Side-chain replacements in an antibody Fv directed at a Photobacterium aminopeptidase

The target is an aminopeptidase from Photobacterium: MTAASETHFGVRELDNEQGCLHLQTPDFDYDSFADVAQALVTVLGASVVEKEANADLHIWLIDFEGCRMMLKGEHYSAAMWLELLSRDDSDTLAFLASWLNKLTQ

The starting Fv, numbered sequentially along each chain, is: VH: QVQLVQSGAEVKKPGASVKVSCKGSGYISLSDYIHWVRQAPGQRLEWIGEIYLALLQIKYNQKFKGRVTLTVDISASTAYMELSSLRSEDTAVYYCARSTPRTPLDIWGQGTLVTVSS VL: DVVMTQSPLSLPVTPGEPASISCRSSQSLLDQYGYQYLNWYLQKPGQSPQLLIYGASNRASGVPDRFSGSGSGTDFTLKISRVEAEDVGVYYCMQYFQVPPTFGQGTKVEIK

Backbone model:
């Protein structure tokens, strides 16, 4: 767990209009998505509620301090982002962007 | 129901050191922080430092740099603050407190009175 | 260090009446993502501080809805819509935008 310093997460872009926080992550493919996603969930102190994989995406429903959101990964491009279920939770994404940005220091 | 229980009051002479313990019970996540804050009689709350448990990353208030050491024993669920070269102005109640990522200092210990007198 | 200035420093109140406490920071607590690094705490007589409000306006778990926080940038307000006897104590604002986190002087609320 304390070795998570080798796994670097950051903020690529906060898109308030779409309710998405695009992440900077280690590279991943279809098989390694779960390892990268679990590392992020651990750093956040979140929990995984449900996991899915479709032809296009990995989709994990996570719970961060009572706020549920989707953690999505497009394994072809290795893109990963958090996506709100409710616009009522928009300040939670702002917090997460802020917090992740500070952790990369 | 997270609780933080601190060690008992201490009386010290100037120049000595003190080590205060803070034992956690209930669920404390590695994503949490443990902070130390003090309050001298009639004075503001004053932040001393923190440990981020996931990375064991420590930050100190520069006011205390060189005199304070923060440590944690994960297996014992116990954090420690050691303050050296004590002066009379270090007389205060010392608190430990937990932060989650989003809620700083949301759970506080009961406080430990440290009295420094000649 | 970021300086936090509260007013008033002493606030005698009548039960059932509203109360308002101001907190001003020496620099903006709003970051580039829109988050505000301002918390409010209550220290009841003989007790440890307890969190009331985080992120300027979010009530902590178990905090009654008569407490509300507002404000932006450098100016923040804690309101109690109807003061109760159990609300007496010293209220502190705290910033955690920059290290070290710093507290205001405190506002002592007491029943008159």
């Amino acid at each position: 767990m304390t070795a998570a310093s080798e796994t670097h997460f950051g903020v690529r872009e906060l898109d308030n209009e779409q309710g998405c926080l695009h992440l900077q992550t280690p590279d991943f493919d279809y098989d390694s998505f779960a390892d990268v996603a679990q590392a992020l969930v651990t750093v956040l102190g979140a929990s995984v509620v449900e996991k899915e994989a479709n032809a296009d995406l990995h989709i994990w429903l996570i719970d961060f301090e009572g706020c549920r959101m989707m953690l999505k990964g497009e394994h072809y491009s290795a893109a990963m982002w958090l996506e709100l279920l409710s616009r009522d939770d928009s300040d939670t994404l702002a917090f997460l962007a802020s917090w992740l940005n500070k952790l990369t220091q | 129901q997270v609780q933080l229980v601190q060690s008992g009051a201490e009386v010290k002479k100037p120049g000595a050191s003190v080590k205060v313990s803070c034992k956690g019970s209930g669920y404390i996540s590695l994503s949490d922080y443990i902070h130390w804050v003090r309050q001298a009689p009639g004075q503001r709350l004053e932040w001393i430092g923190e440990i981020y448990l996931a990375l064991l990353q420590i930050k100190y208030n520069q006011k205390f740099k060189g005199r304070v050491t923060l440590t944690v024993d994960i297996s014992a669920s116990t954090a420690y603050m050691e303050l050296s070269s004590l002066r009379s102005e270090d007389t205060a109640v010392y608190y430990c407190a937990r932060s989650t990522p989003r809620t700083p200092l949301d759970i506080w210990g009961q406080g430990t009175l440290v009295t420094v007198s000649s | 260090d970021v300086v936090m200035t509260q007013s008033p420093l002493s606030l005698p109140v009548t039960p059932g009446e509203p109360a308002s406490i101001s907190c001003r920071s020496s620099q903006s607590l709003l970051d580039q993502y829109g988050y505000q690094y301002l918390n409010w705490y209550l220290q009841k007589p003989g007790q440890s501080p307890q969190l009331l409000i985080y992120g300027a306006s979010n009530r902590a778990s178990g905090v009654p809805d008569r407490f509300s926080g507002s404000g932006s940038g450098t100016d923040f307000t804690l309101k109690i819509s109807r003061v109760e006897a159990e609300d007496v104590g010293v209220y502190y604002c705290m910033q955690y935008f920059q290290v070290p986190p710093t507290f205001g002087q405190g506002t002592k609320v007491e029943i008159k």

All structures and binding effects are model predictions, and experiments might show otherwise.

Once light-chain Y33F, Y35N and F97L are introduced in the first trial, the predicted interaction persists essentially unaltered. Light-chain F33 keeps the tyrosine's contacts with target V11, L14, A97 and S98, though not N101. Light-chain N35 trades contact with target F95 for hydrogen bonds to A94 and S98, and L97 retains the backbone bond to target K102. The starting design remains the current lead.

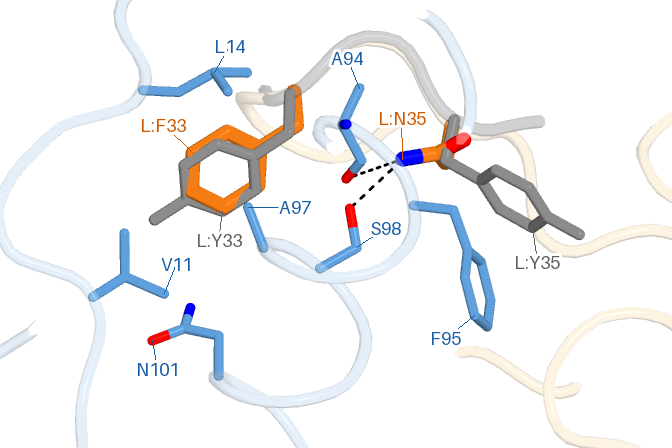
Light-chain Y33F and Y35N, with old side chains in gray, new ones in orange, and target residues including L14, F95 and S98 in blue. Here and below, any dashes link polar atoms that lie close in one sampled model; the text follows the consensus of the predictions, so the two can differ.

The binder bearing heavy-chain P101R and R102D is predicted to engage the target far less tightly than the current lead does. Heavy-chain R101 takes over the salt bridge to target E65 but loses the proline's contact with target W99. Heavy-chain D102 puts a negative charge beside that same glutamate, a plausible source of repulsion.

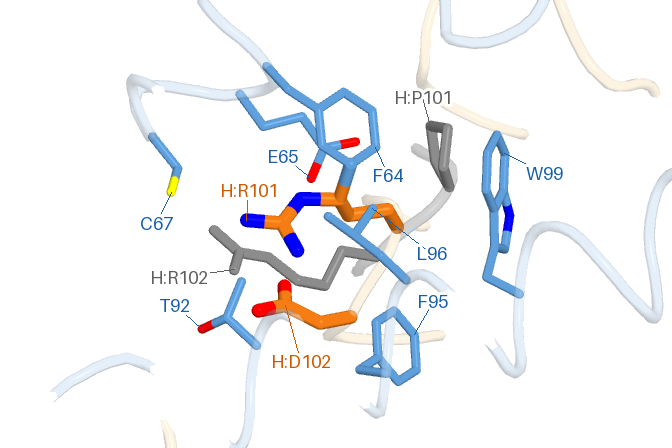
Heavy-chain P101R and R102D beside target F64, E65, F95 and W99.

It would seem that heavy-chain Y52F with light-chain Y96D leaves predicted affinity higher, and the pair is carried forward. Heavy-chain F52 gives up a hydrogen bond to the backbone of target V43 and rests against V43, W99 and L103, a nonpolar patch suited to a plain ring. Light-chain D96 bonds through its backbone to target K102, where tyrosine made no lasting contact. Either replacement could be responsible.

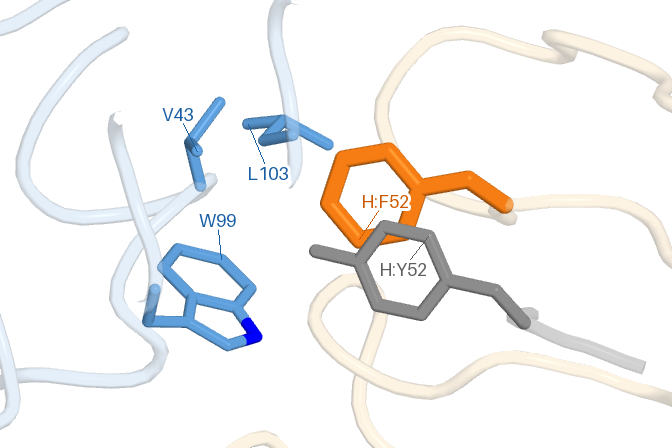
Heavy-chain Y52F beside target V43, W99 and L103.

What the variant with heavy-chain S31T and A54Y and light-chain Y33D does to predicted binding is reduce it sharply. The complex cannot be modelled reliably, so its contacts are unknown. Previously, heavy-chain S31 grazed the target, A54 touched target V43, and light-chain Y33 covered the largely nonpolar surface around target L14 and A97, which probably suits aspartate poorly.

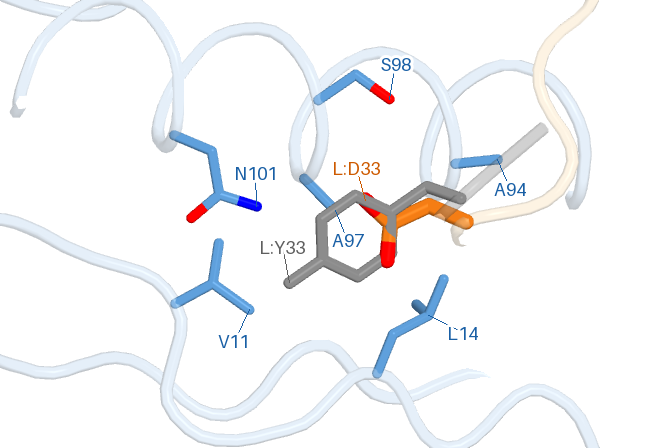
Light-chain Y33D with target V11, L14, A97 and S98.

Once heavy-chain L53I and P101L and light-chain P101Y are introduced, the modelled interaction strengthens, and all three join the current lead. Heavy-chain L101 adds target L44 and F64 to the proline's contacts with F95 and W99. Light-chain Y101 newly touches and hydrogen-bonds to target K102, while heavy-chain position 53 has no stable contact before or after. The trial does not separate their contributions.

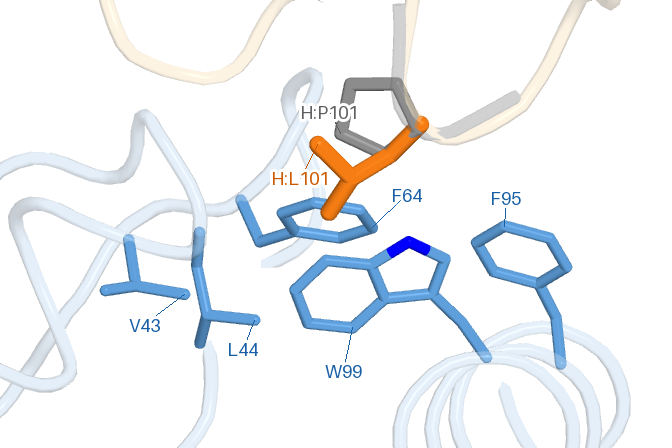
Heavy-chain P101L among target L44, F64, F95 and W99.

The binder bearing heavy-chain L101W and light-chain Y33P and Y35L is expected to hold the target much less tightly than the current lead does. The tryptophan reaches target E65, and heavy-chain R102 loses its salt bridge there, pairing with target D91 instead. Light-chain P33 abandons target L14, S98 and N101, whereas L35 still meets target F95. The displaced arginine and the missing light-chain ring at position 33 are both plausible causes.

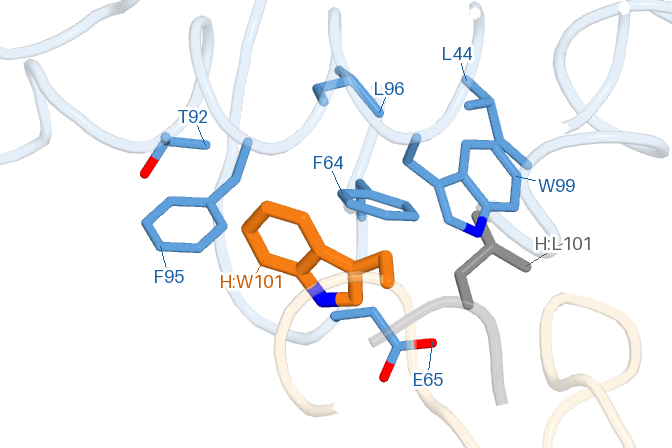
Heavy-chain L101W among target F64, E65, F95 and W99.

Heavy-chain Y33T alone would seem to leave computed affinity higher, and it is retained. The tyrosine's hydrogen bond to target W99 disappears, and threonine makes no steady contact in its place. Light-chain Y35 also leaves target F95, and light-chain Y101 loses its hydrogen bond to target K102, so the contacts do not explain the gain.

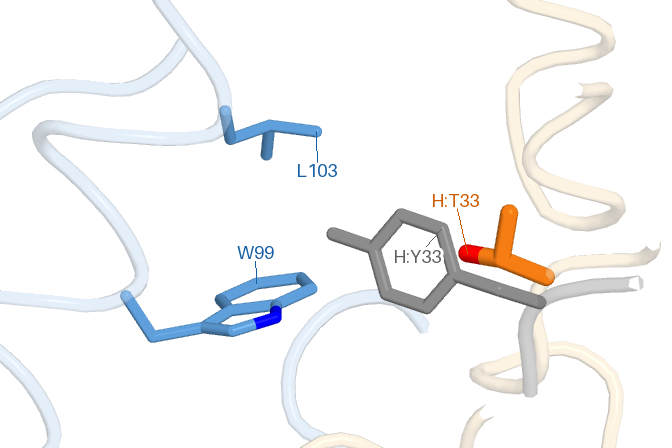
Heavy-chain Y33T near target W99 and L103.

What heavy-chain L101Y with light-chain Y35N does to modelled binding is reduce it. Heavy-chain Y101 gains a hydrogen bond to target E65 but loses target L44. Light-chain N35 bonds to target S98, which the tyrosine only brushed, while light-chain Y37 loses its own bond to that residue. The new polar contacts apparently fail to repay what is lost.

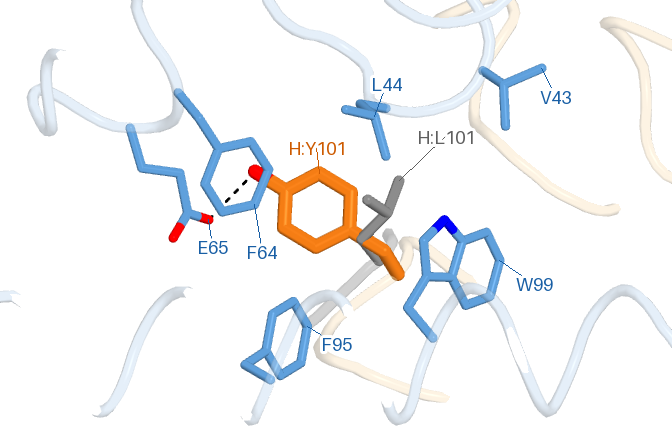
Heavy-chain L101Y among target L44, F64, E65 and W99.

Once heavy-chain K59W and R102F are introduced, the predicted interaction weakens. Tryptophan touches target Q105 in place of the lysine's hydrogen bond to the backbone of target K102. Phenylalanine still lies against target E65 and F95 but cannot form the arginine's salt bridge. Aromatic bulk seems a poor substitute for these polar links.

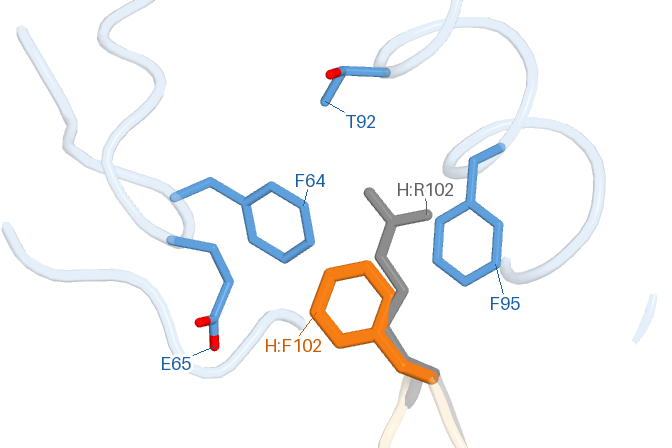
Heavy-chain R102F beside target F64, E65 and F95.

The binder bearing heavy-chain F52Y and light-chain Y33H is computed to engage the target less tightly than the current lead does. Heavy-chain Y52 keeps its packing and regains the hydrogen bond to target V43, which may not offset the cost of removing water from a hydroxyl. The smaller light-chain H33 bonds to target N101 but no longer covers S98.

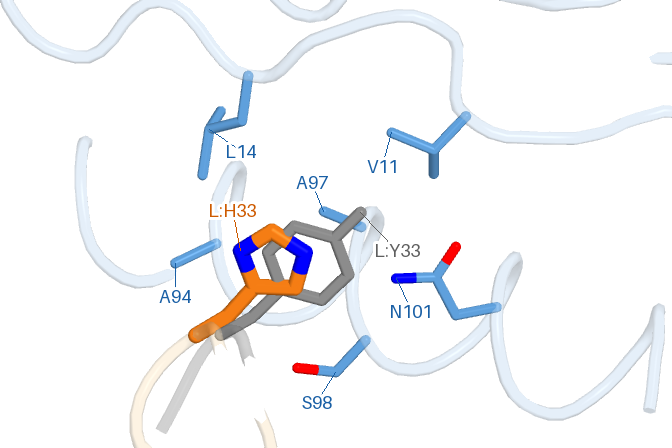
Light-chain Y33H beside target L14, A97, S98 and N101.

It would seem that heavy-chain S31L and R102K with light-chain F97L leave predicted affinity far lower. Both leucines occupy marginal positions. The lysine makes backbone hydrogen bonds with target E65, but the salt bridge and the contact with target F95 are gone. The binder also shifts, drawing heavy-chain F52 away from target V43 and W99. Conserving the charge does not preserve the interface in this combination.

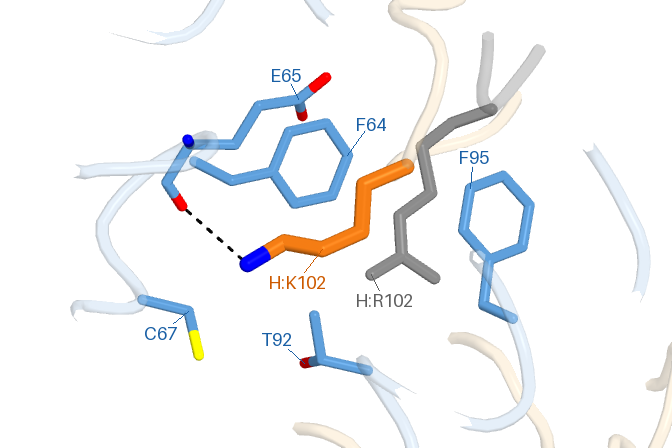
Heavy-chain R102K beside target F64, E65 and F95.

What the variant with heavy-chain F52H and light-chain Y33E and D96G does to expected binding is reduce it. Heavy-chain H52 retains only target W99, light-chain E33 loses target L14 and N101, and light-chain G96 keeps the backbone bond to target K102 but forfeits the aspartate's salt bridge. Each loss could contribute.

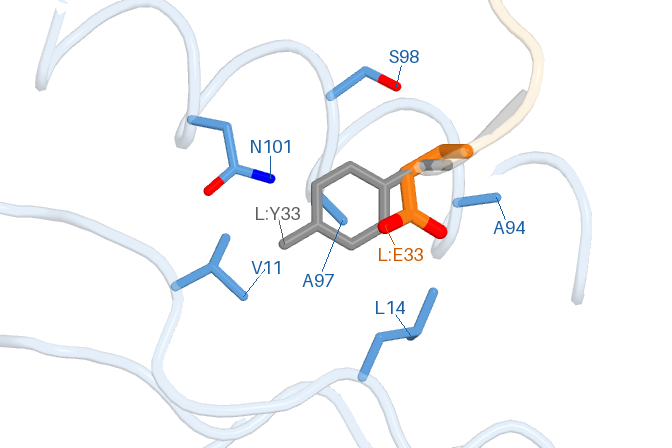
Light-chain Y33E beside target L14, A97, S98 and N101.

Once heavy-chain L101P is introduced, the predicted interaction strengthens, and proline returns to the current lead. It keeps contact with target W99 and releases L44, F64 and F95, while light-chain Y33 and Y35 regain target V11 and F95, respectively. Proline may hold the loop in a more suitable shape. The earlier gain accompanying leucine may therefore have come from the other two replacements, although the background has since changed.

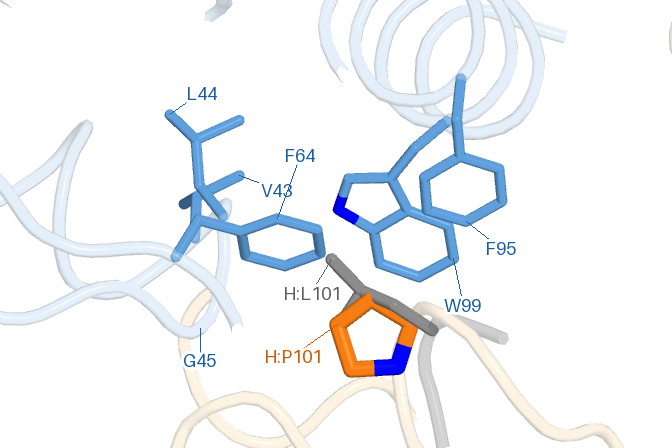
Heavy-chain L101P among target L44, F64, F95 and W99.

The binder bearing heavy-chain F52R and L55Y and light-chain Y35T is predicted to bind less tightly than the current lead does. Heavy-chain R52 bonds to the target backbone at T42 and V43 but leaves W99, and heavy-chain Y55 exchanges target T7 for A39. Light-chain T35 bonds to target S98 and loses F95. Hydrogen bonds appear not to compensate for lost packing against the target's aromatic rings.

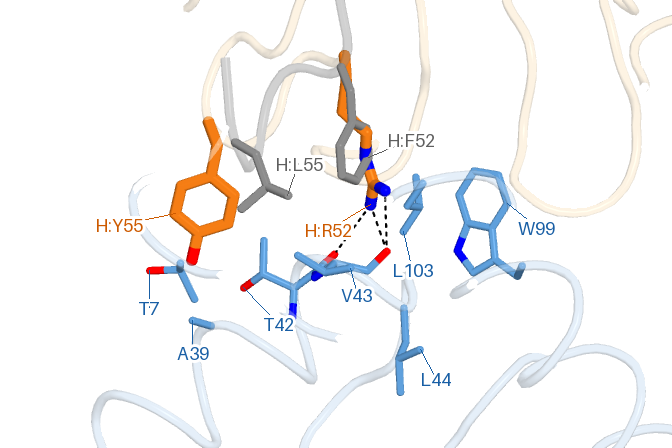
Heavy-chain F52R and L55Y near target T7, A39, V43 and W99.

Heavy-chain F52S and K59T would seem to leave modelled affinity much lower. Neither short side chain keeps a hold on the target, so the ring's packing against target V43, W99 and L103 and the lysine's bond to target K102 both vanish. Heavy-chain Q57 also loses its bond to target L103, suggesting that much of this loop's grip is gone.

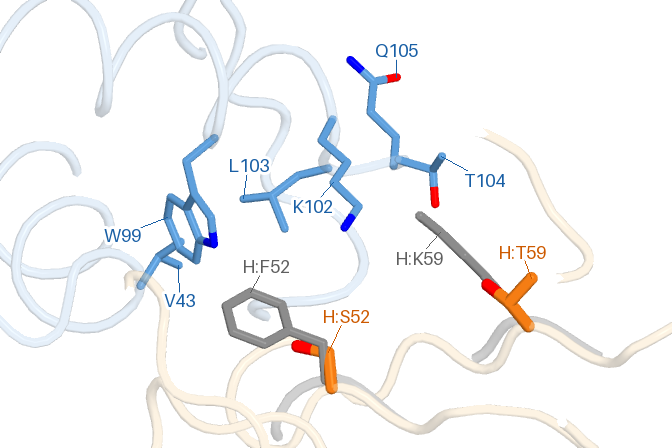
Heavy-chain F52S and K59T near target V43, W99, K102 and L103.

What the light-chain Y35L variant does to predicted binding is essentially nothing, and the current lead stands. Leucine lies against target F95 and S98 as tyrosine does, so an aromatic ring appears unnecessary here.

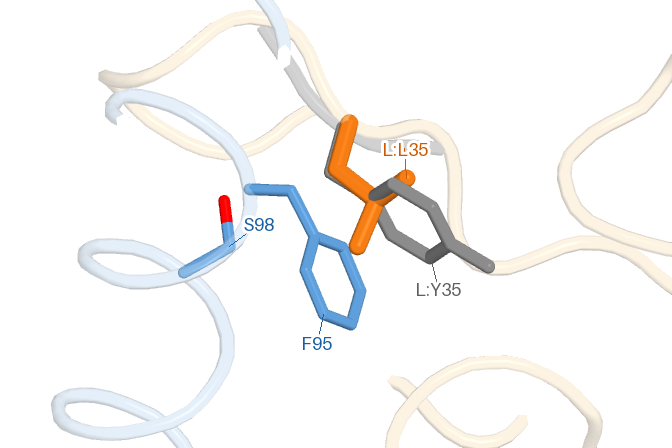
Light-chain Y35L beside target F95 and S98.

Once light-chain Y33F is introduced alone, the computed interaction stays about the same, and tyrosine is kept. Both rings cover target V11, L14, A97, S98 and N101, which suggests that the hydroxyl adds little.

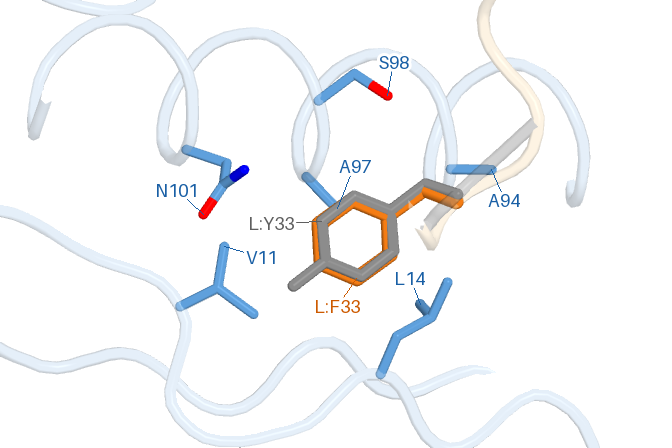
Light-chain Y33F beside target V11, L14, A97, S98 and N101.

The best design overall carries heavy-chain Y33T, Y52F and L53I with light-chain Y96D and P101Y, and is predicted to bind far more strongly than the starting Fv: VH: QVQLVQSGAEVKKPGASVKVSCKGSGYISLSDTIHWVRQAPGQRLEWIGEIFIALLQIKYNQKFKGRVTLTVDISASTAYMELSSLRSEDTAVYYCARSTPRTPLDIWGQGTLVTVSS VL: DVVMTQSPLSLPVTPGEPASISCRSSQSLLDQYGYQYLNWYLQKPGQSPQLLIYGASNRASGVPDRFSGSGSGTDFTLKISRVEAEDVGVYYCMQDFQVPYTFGQGTKVEIK

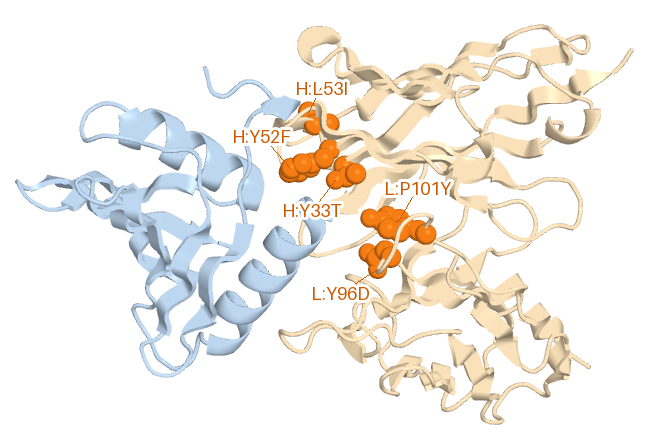
The final complex, with the target in pale blue, the binder in pale orange, and side chains that differ from the start as orange spheres.

The predictions favor a binder that covers the target's helical surface from F95 to L103 with nonpolar groups and pairs the nearby charges. In the heavy chain, they favor phenylalanine at 52 against target V43, W99 and L103, proline over leucine at 101, threonine over tyrosine at 33, and arginine at 102 against target E65. Heavy-chain Q57 and K59 supply hydrogen bonds to the target backbone. In the light chain, they favor tyrosine or phenylalanine at 33 over target L14 and A97, and aspartate at 96 beside target K102. Light-chain D31 and Y37 bond to target S98, and position 35 accepts tyrosine or leucine.

The predictions disfavor an acid beside target E65, small or polar residues at heavy-chain 52, large aromatics at heavy-chain 101, and acids, histidine or proline at light-chain 33. These cautions rest on combined replacements, so the share of any single residue remains an inference.